# Shaping an antibody against a sigma-70 surface

The binder covers a largely helical surface where aromatic and aliphatic side chains lie among charged ones, bordered by loops. This surface belongs to RNA polymerase subunit sigma-70 from Bacteroidales, and the binder is an antibody Fv.

Target sequence: MDENFDFEQIFKAYYTQLYCFAKQMIIDEQECHDIVCEAYEDVWRNISTIRKETVKAYLYACVRNKSINRLRHRNTHRQYLEYCKKMTDPYAHNDELNERLERERLINEAVETMKPPIGDVLRACFIDGKKYAEIAQEMGISLSLVKKYMVKAMANIRENIQKRLKS

Starting design: VH: EVQLQESGPGLVKPSETLSLTCTVSGFSLTSYFVSWVRQPPGKGLEWLGVMFLSGSAAYNSVFKSRLTISKDNSKNQVSLKLSSVTAADTAVYYCARSGLFRPVLDYWGQGTLVTVSS VL: DIVLTQSPDSLAVSLGERATINCRASESLYKFDVNFLHWFQQKPGQPPKLLIYRASKRASGIPDRFSGSGSRTDFTLTISSLQAEDVAVYYCHQALPNPHTFGGGTKVEIK

Structure prediction before any mutation:
């Protein structure tokens, strides 16, 4: 018998994963929260047509599209936008498994270049899909420190991506 | 402590615009939705619309052509404007909040009576 | 638009007895394994107060004598042992499709 997840708990769990997903593309924490909140607004605005089986993928697509649109508004480099389109969407059409494996490889490679608590936070968020509060509790650190580590982790990843695009 | 308080003119003339403000405290408009609901005297409740976190709104289609909801996060205020009012728009107007993961109207203001009369 | 039909329109119940209020939706409110049907209490001169959300979950601070049940189109609010402070009008409410709608209300009085 499969456990029925409480709707509210499931949506809260998605929030953390979506926030981590947005942070792969957007540095500013408030902007990431705004993007994820806008994605949930889209769910509630369109709730009558959204299905349980696809709502997680719908939310990820919303966050990805909103993040990319914000980057385009900033005249962001085209190669970075294309990399974001490929690297970060766990539900990317046509190449999901290969892109998932490549994303995991890139994340693991980046973690190896980071100090242990920073890399552990990144892996817990992007690979294990854990909430920041859950990460904070499990690691015995404050929620604000988890957020600071994620900022550092994402800055490192963006820098590595920028270096690769130049070469 | 969560509070919502409606304010505005209690009397509005027919064909004019009804304008109300909901001032909130104990929570942020960047974290919660605010809806407007009205109740004609002696009658039931009627949902008007919701102000989302992003500053966009959704409206009851019956009122959509006459209704504008807006907000100012820095003032903790959500505004309602209903144009071209008639006596049928006489009601107690409430604002109420709901959460991102539980979109249920959990806290309500005390309401403000607006009478449309010559 | 989803029409919510409450019955009865009014109900007189002796103190300590059970009060039962029904709400029928014109379309199913079941989505994401959840029923998007909520119950509110409105006492004279007061705003509505959330009692039950998602058909069966009691809101914070609501006494155990209030319970909700039902699914899809047929929902029930039960007050297991009516008390004097429960005299009010009770509304069901749905927030699934736009427009969000309320039932017509059920007035509960002491017999």
């Amino acid at each position: 018998m499969d456990e029925n997840f409480d709707f509210e708990q499931i949506f809260k769990a998605y929030y953390t994963q979506l926030y981590c997903f947005a942070k792969q593309m957007i540095i500013d924490e408030q902007e990431c929260h705004d993007i994820v909140c806008e994605a949930y607004e889209d769910v509630w605005r369109n709730i009558s047509t959204i299905r349980k089986e696809t709502v997680k993928a719908y939310l990820y697509a919303c966050v990805r599209n909103k993040s990319i649109n914000r980057l385009r508004h900033r005249n962001t480099h085209r190669q970075y936008l294309e990399y974001c389109k490929k690297m970060t969407d766990p539900y990317a059409h046509n190449d999901e498994l290969n892109e998932r494996l490549e994303r995991e490889r890139l994340i693991n490679e980046a973690v190896e270049t980071m100090k242990p608590p920073i890399g552990d936070v990144l892996r817990a968020c992007f690979i294990d899909g854990k909430k920041y509060a859950e990460i904070a509790q499990e690691m015995g650190i404050s929620l604000s420190l988890v957020k600071k580590y994620m900022v550092k982790a994402m800055a490192n990843i963006r820098e590595n991506i920028q270096k690769r695009l130049k070469s | 402590e969560v509070q919502l308080q409606e304010s505005g003119p209690g009397l509005v003339k027919p064909s004019e615009t009804l304008s109300l403000t909901c001032t909130v405290s104990g929570f942020s408009l960047t974290s919660y939705f605010v809806s407007w609901v009205r109740q004609p005297p002696g009658k039931g409740l009627e949902w008007l619309g919701v102000m989302f976190l992003s500053g966009s709104a959704a409206y009851n289609s019956v009122f959509k052509s006459r209704l504008t909801i807006s907000k100012d996060n820095s003032k903790n205020q959500v505004s309602l404007k209903l144009s071209s009012v008639t006596a049928a728009d006489t009601a107690v107007y409430y604002c109420a909040r709901s959460g991102l993961f539980r979109p249920v109207l959990d806290y309500w203001g005390q309401g403000t009576l607006v009478t449309v009369s010559s | 638009d989803i029409v919510l039909t409450q019955s009865p329109d009014s109900l007189a119940v002796s103190l300590g007895e059970r009060a039962t209020i029904n709400c029928r939706a014109s379309e199913s409110l079941y989505k994401f394994d959840v029923n998007f049907l909520h119950w509110f209490q409105q006492k004279p001169g007061q705003p509505p107060k959330l009692l039950i959300y998602r058909a069966s979950k009691r809101a914070s601070g609501i006494p155990d004598r209030f319970s909700g049940s039902g699914s899809r189109t047929d929902f029930t609010l039960t007050i297991s042992s009516l008390q004097a402070e429960d005299v009010a009008v009770y509304y069901c409410h749905q927030a699934l499709p736009n427009p969000h709608t309320f039932g017509g209300g059920t007035k509960v009085e002491i017999k």

Binder residues carry H: or L: for the heavy or light chain and are numbered sequentially along each; target residues have no prefix. Every structure here is predicted, and every binding outcome is computed from those structures rather than measured. Each variant is built on, and compared with, the best design so far, called the incumbent.

## F to R at position H:33, S to R at H:54, F to H at L:32, R to G at L:54

Which direction does predicted binding move with these replacements? Sharply downward, so the starting design stays.

In CDR-L1, L:F32 nestles among hydrophobic residues. Histidine adds backbone hydrogen bonds but loses F7, F11 and V55. L:G54 gives up salt bridges to D6 and E8, H:R54 brings positive charge near K66, and H:R33 keeps W44 but loses E41. Any of these could contribute.

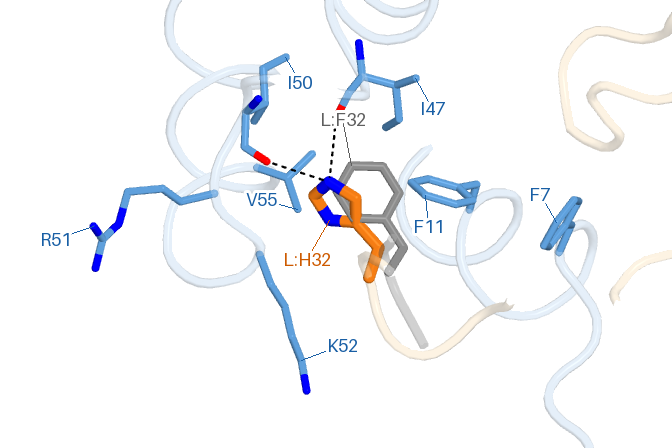
F to H at position L:32, old side chain gray and new orange, with target residues including F7, F11, I47 and V55 in blue. Dashes in these pictures mark polar contacts in a single prediction; a bond that most other predictions lack is treated as absent in the text.

## F to Y at position H:33, L to K at H:100, A to D at L:95

What happens to binding in this variant? It is predicted to rise, and all three replacements enter the incumbent.

H:Y33 preserves the ring's packing against E41 and W44. In CDR-H3, H:K100 trades Y40 for Y15 while keeping C37 and its backbone hydrogen bond to W44. L:D95 only grazes I47. Elsewhere, CDR-H2 gains hydrogen bonds to E41 and R45. No single replacement can take the credit.

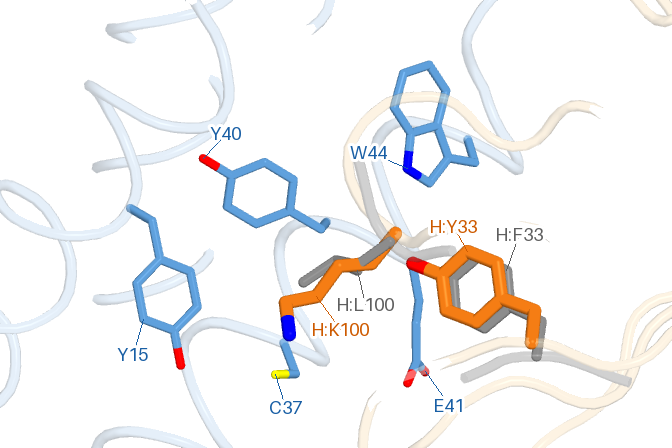
L to K at position H:100 and F to Y at H:33, with Y15, C37, Y40, E41 and W44.

## Y to T at position H:33, K to E at H:100, F to Q at H:101, Y to L at L:30

Might this variant bind more poorly? Yes, far poorer binding is expected, and the incumbent remains.

The variant cannot be placed reliably, so only the old contacts offer clues. H:F101 lies against F11, K12, Y15 and Y40, and H:Y33 against E41 and W44. Exchanging both rings for polar groups plausibly undermines that packing.

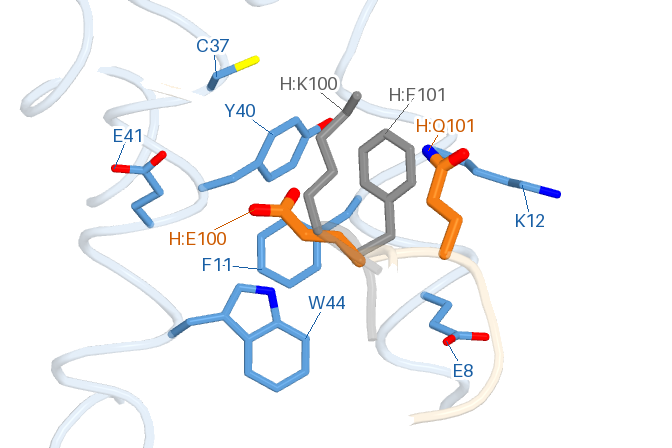
F to Q at position H:101 and K to E at H:100, with F11, K12, C37, Y40 and W44.

## L to M at position H:53, K to M at H:100, K to N at L:31

How should this variant rank against the incumbent in predicted binding? About level, and it is not kept.

H:M53 retains C37 but loses the backbone hydrogen bond to E41. H:M100 shifts to F11 and Y40, and L:N31 bonds to the backbone of I47 and I50 instead of S48. Extra packing around W44 may offset H:F101's loss of K12 and Y15.

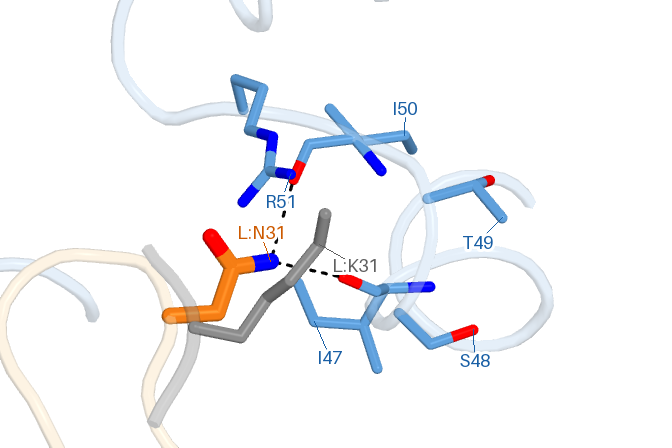
K to N at position L:31, with the target stretch from I47 to R51.

## A to S at position H:58, K to L at H:100, P to I at H:103, V to I at L:34

Which way does modelled binding move here? Steeply downward, leaving the incumbent in place.

H:I103 loses proline's contact with W44, and H:L100 merely brushes Y40, without the backbone bond to W44. L:I34 still meets F7. H:S58 and other residues gain W44 contacts, apparently without compensating. Proline's rigidity may help shape CDR-H3.

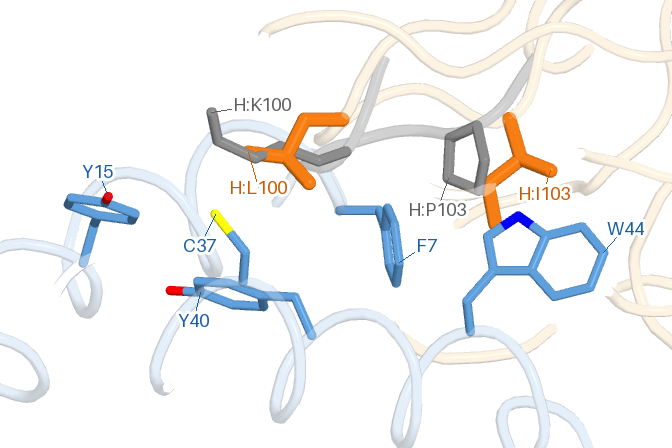
K to L at position H:100 and P to I at H:103, with F7, Y15, C37, Y40 and W44.

## F to K at position H:52, K to Y at H:100, R to I at L:54

What becomes of binding with these replacements? It is predicted to fall a long way, so none is kept.

No dependable arrangement emerges. In the incumbent, H:F52 of CDR-H2 rests against E41 and R45; lysine would remove that flat surface and put positive charge near R45. Tyrosine at H:100 might also crowd the space beside Y15 and C37.

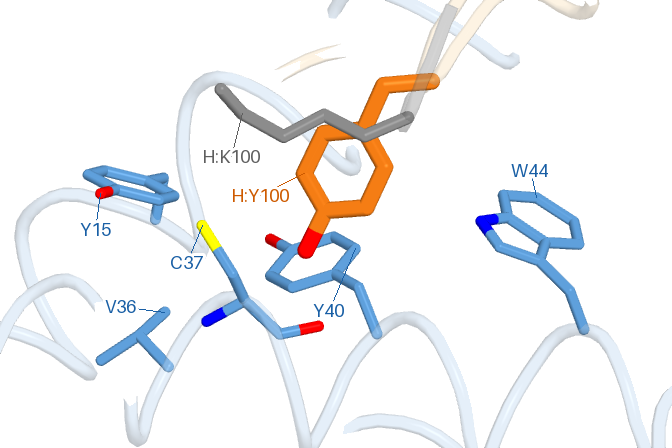
K to Y at position H:100, overlaid on the incumbent's pose, with Y15, C37, Y40 and W44.

## Y to Q at position H:33, L to A at H:53, K to L at H:100, V to N at L:34

Should we expect weaker binding from this variant? Yes, much weaker, and the incumbent stands.

H:Q33 loses E41 and W44, H:A53 loses C37, and L:N34 scarcely reaches F7. H:L100 makes the same contacts as in the starting design, so thinner packing at the other positions seems the likelier cause.

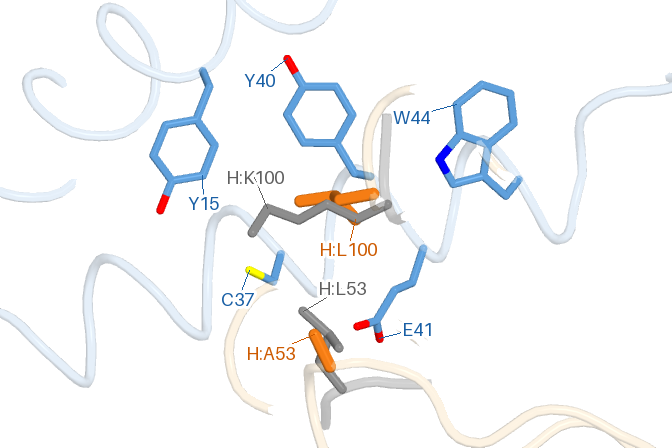
K to L at position H:100 and L to A at H:53, with C37, Y40, E41 and W44.

## F to R at position H:52, F to M at H:101, Y to E at L:30, F to V at L:32

Where does this variant rank in computed binding? Far below the incumbent, which stays.

Its placement is too uncertain to read contacts from. The replacements remove phenylalanines from the patches around R45, Y15 and I47, and the combined loss of broad packing surfaces is a plausible cause. L:Y30 has no steady contact to lose.

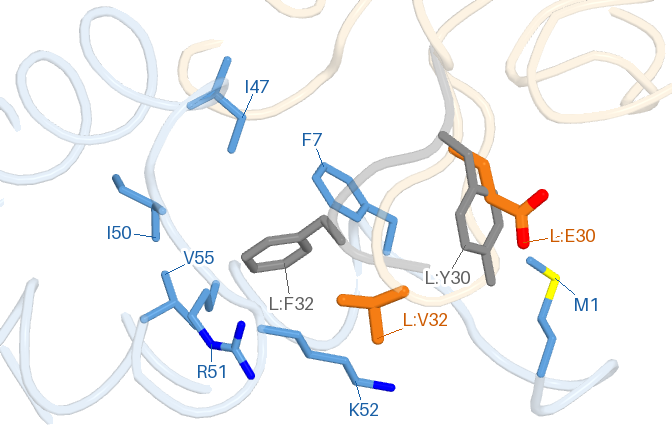
F to V at position L:32 and Y to E at L:30, overlaid on the incumbent's pose, with F7, I47, I50 and V55.

## P to W at position H:103, D to W at L:33, L to F at L:96

In which direction do these replacements push predicted binding? Far downward, and they are dropped.

Each enlarges a residue already touching the target: H:P103 at W44, L:D33 in a salt bridge with K52, and L:L96 at I47 and S48. Crowding is possible, but there is no trustworthy pose to confirm it.

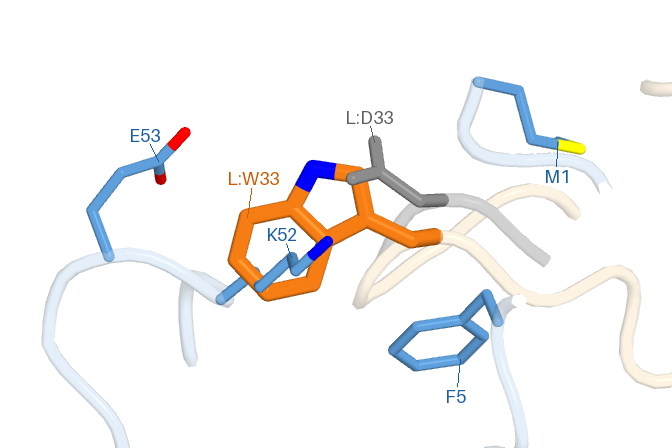
D to W at position L:33, overlaid on the incumbent's pose, with F5, K52 and E53.

## R to E at position L:54

What happens to binding after this charge reversal? It is predicted to go up, making this variant the incumbent.

This CDR-L2 arginine forms salt bridges with D6 and E8 in the starting design, but by now only skims F7. Glutamate packs against F7, and H:R102 gains an F7 contact too. The gain belongs to this one replacement and may reflect better packing, since no new salt bridge to the target appears.

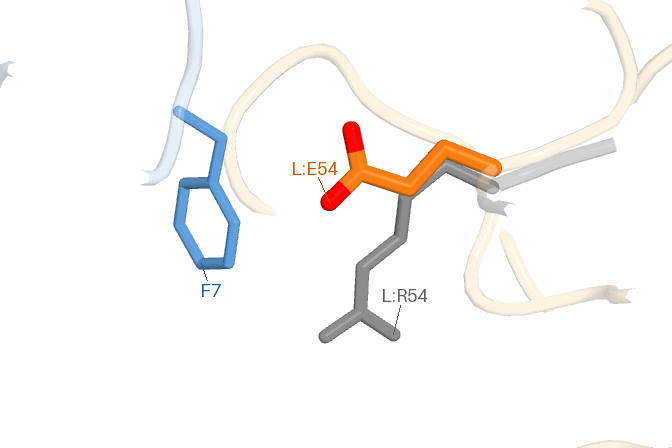
R to E at position L:54, with F7.

## L to V at position H:53, A to V at H:58, K to N at L:31, D to Y at L:33

Might this variant bind less well? No; it is expected to bind better, and all four replacements are carried forward.

H:V53 keeps the C37 and E41 contacts, while H:V58 packs against R45, which alanine hardly reaches. L:N31 hydrogen-bonds to the backbone of I47 and I50 rather than S48 and I50. L:Y33 gives up the K52 salt bridge but still packs there and adds a hydrogen bond to E53. Their contributions cannot be separated.

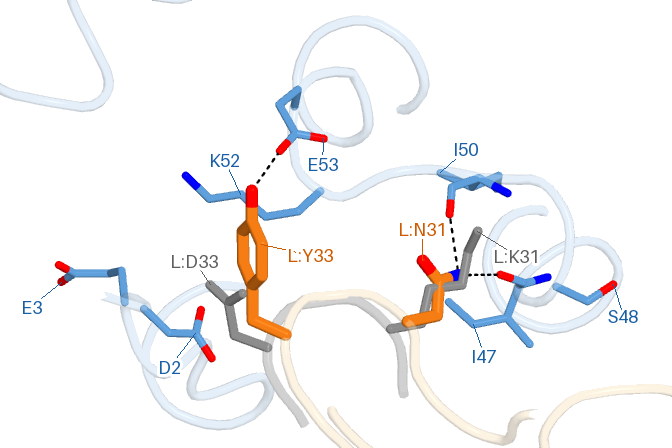
K to N at position L:31 and D to Y at L:33, with I47, S48, I50, K52 and E53.

## Y to S at position H:33, Y to D at L:33, P to S at L:97

How does this variant compare with the incumbent in predicted binding? It ranks far below and is set aside.

L:D33 recovers the K52 salt bridge but loses tyrosine's packing and its bond to E53. H:S33 no longer reaches E41 or W44, and L:S97 loses a faint touch on S48. Once more, a large drop accompanies losing the ring at H:33.

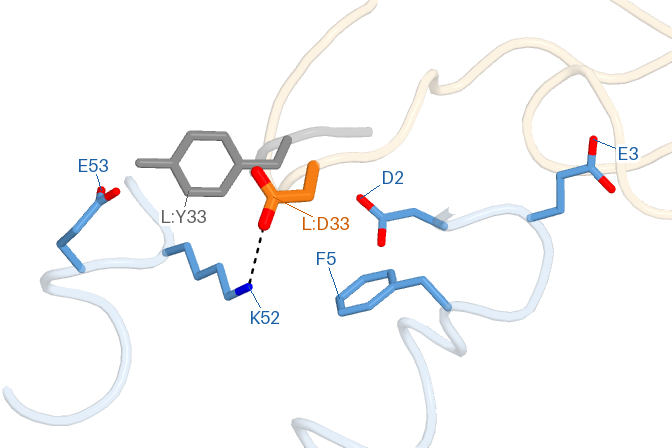
Y to D at position L:33, with F5, K52 and E53.

## F to E at position H:101

Which way does computed binding move with this replacement? Sharply downward, so phenylalanine stays.

H:F101 contacts E8, F11, K12, Y15 and Y40, whereas the glutamate variant finds no convincing pose. A negative charge probably suits this largely aromatic patch poorly, especially beside E8. Here the effect traces to one position.

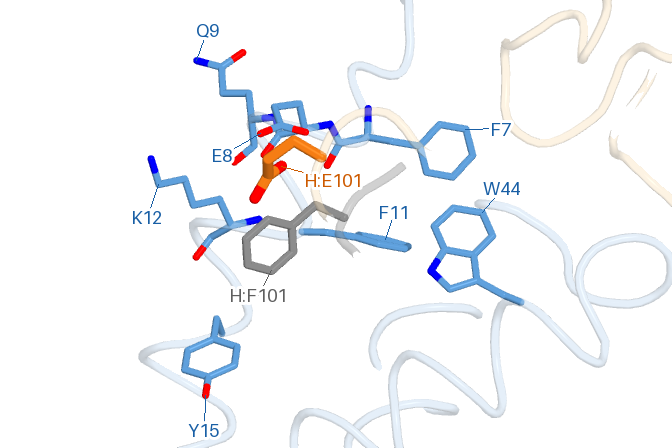
F to E at position H:101, overlaid on the incumbent's pose, with E8, F11, K12 and Y15.

## V to Q at position H:58, K to F at H:100, R to Y at H:102

What do these replacements do to binding? A large fall is predicted, and the incumbent is unchanged.

The old residues touch R45, C37, F7 and W44; the new ones cannot be located with confidence. Additional rings flanking H:F101 may fit CDR-H3 badly, even though the target surface is aromatic.

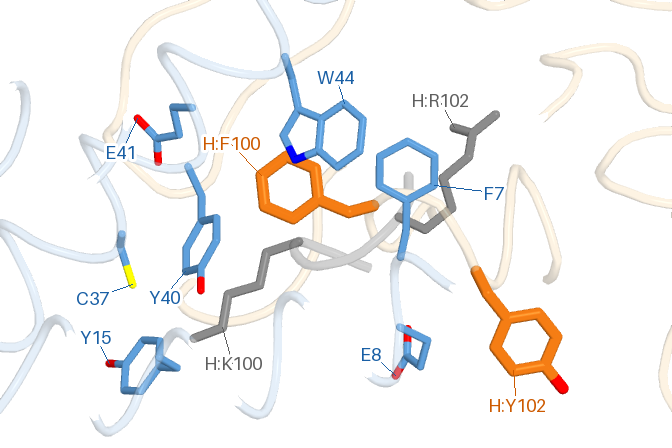
K to F at position H:100 and R to Y at H:102, overlaid on the incumbent's pose, with F7, C37, Y40 and W44.

## R to L at position H:102

Might the leucine variant bind more poorly? Yes, poorer binding is expected, so arginine is retained.

H:R102 packs against F7 and W44, while leucine touches E8 instead. The light chain gains contacts with F11 and F5, apparently too little to compensate. Arginine's reach and flat, charged tip may suit the target's rings better.

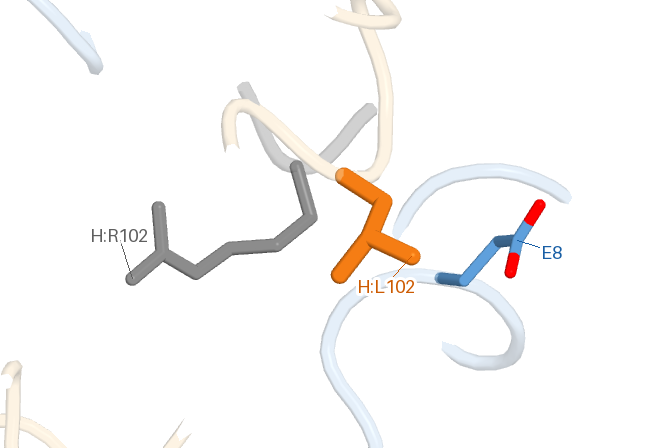
R to L at position H:102, with the old binder laid onto the new pose beside E8.

## V to I at position H:53, S to Y at H:56, R to V at H:102, F to M at L:36

How should this variant rank in expected binding? Far below the incumbent, which is kept.

Its position on the target is unresolved. The replacements put at risk H:S56's hydrogen bond to R45, H:R102's packing against F7 and W44, and L:F36's against F7 and I47. Which matters most is unclear.

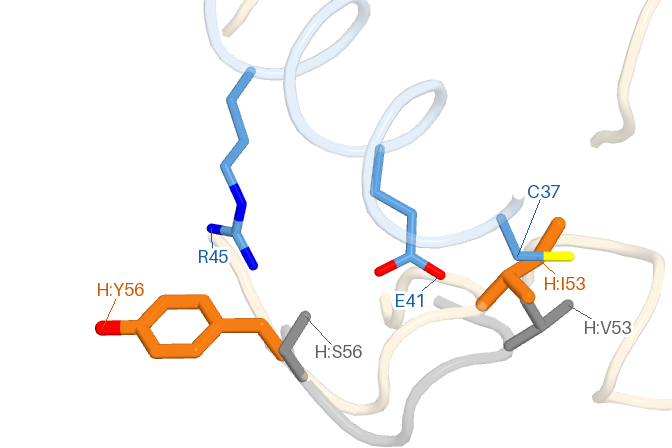
S to Y at position H:56 and V to I at H:53, overlaid on the incumbent's pose, with C37, E41 and R45.

## The resulting design

The overall best carries H:Y33, H:V53, H:V58, H:K100, L:N31, L:Y33, L:E54 and L:D95. Its interface is confidently modelled, and its predicted binding is far better than the starting design's.

Final sequence: VH: EVQLQESGPGLVKPSETLSLTCTVSGFSLTSYYVSWVRQPPGKGLEWLGVMFVSGSAVYNSVFKSRLTISKDNSKNQVSLKLSSVTAADTAVYYCARSGKFRPVLDYWGQGTLVTVSS VL: DIVLTQSPDSLAVSLGERATINCRASESLYNFYVNFLHWFQQKPGQPPKLLIYEASKRASGIPDRFSGSGSRTDFTLTISSLQAEDVAVYYCHQDLPNPHTFGGGTKVEIK

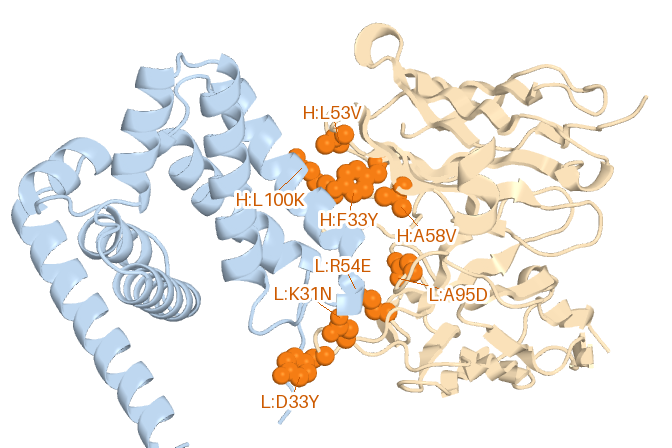
The whole final complex, target pale blue and binder pale orange, with side chains that differ from the start as orange spheres.

## What this target wants

The predictions favor aromatic rings at the main contacts: H:F101 against F11, Y15 and Y40; H:Y33 against E41 and W44; H:F52 against E41 and R45; and L:F32 among F7, I47, I50 and V55. Only H:F101 is tested alone. Single replacements also favor arginine over leucine at H:102 and glutamate over arginine at L:54, both beside F7.

Around these, on less direct evidence, the models favor compact packing from H:V53, H:V58 and H:P103. They also favor hydrogen bonds from H:S54 to E41, H:S56 to R45, L:N31 to the backbone of I47 and I50, and L:Y33 to E53.

The predictions argue against small, polar or charged substitutes for the main rings and, more tentatively, against new rings at H:100 or H:103. They give no reason to protect every salt bridge, since the best design does without those it starts with.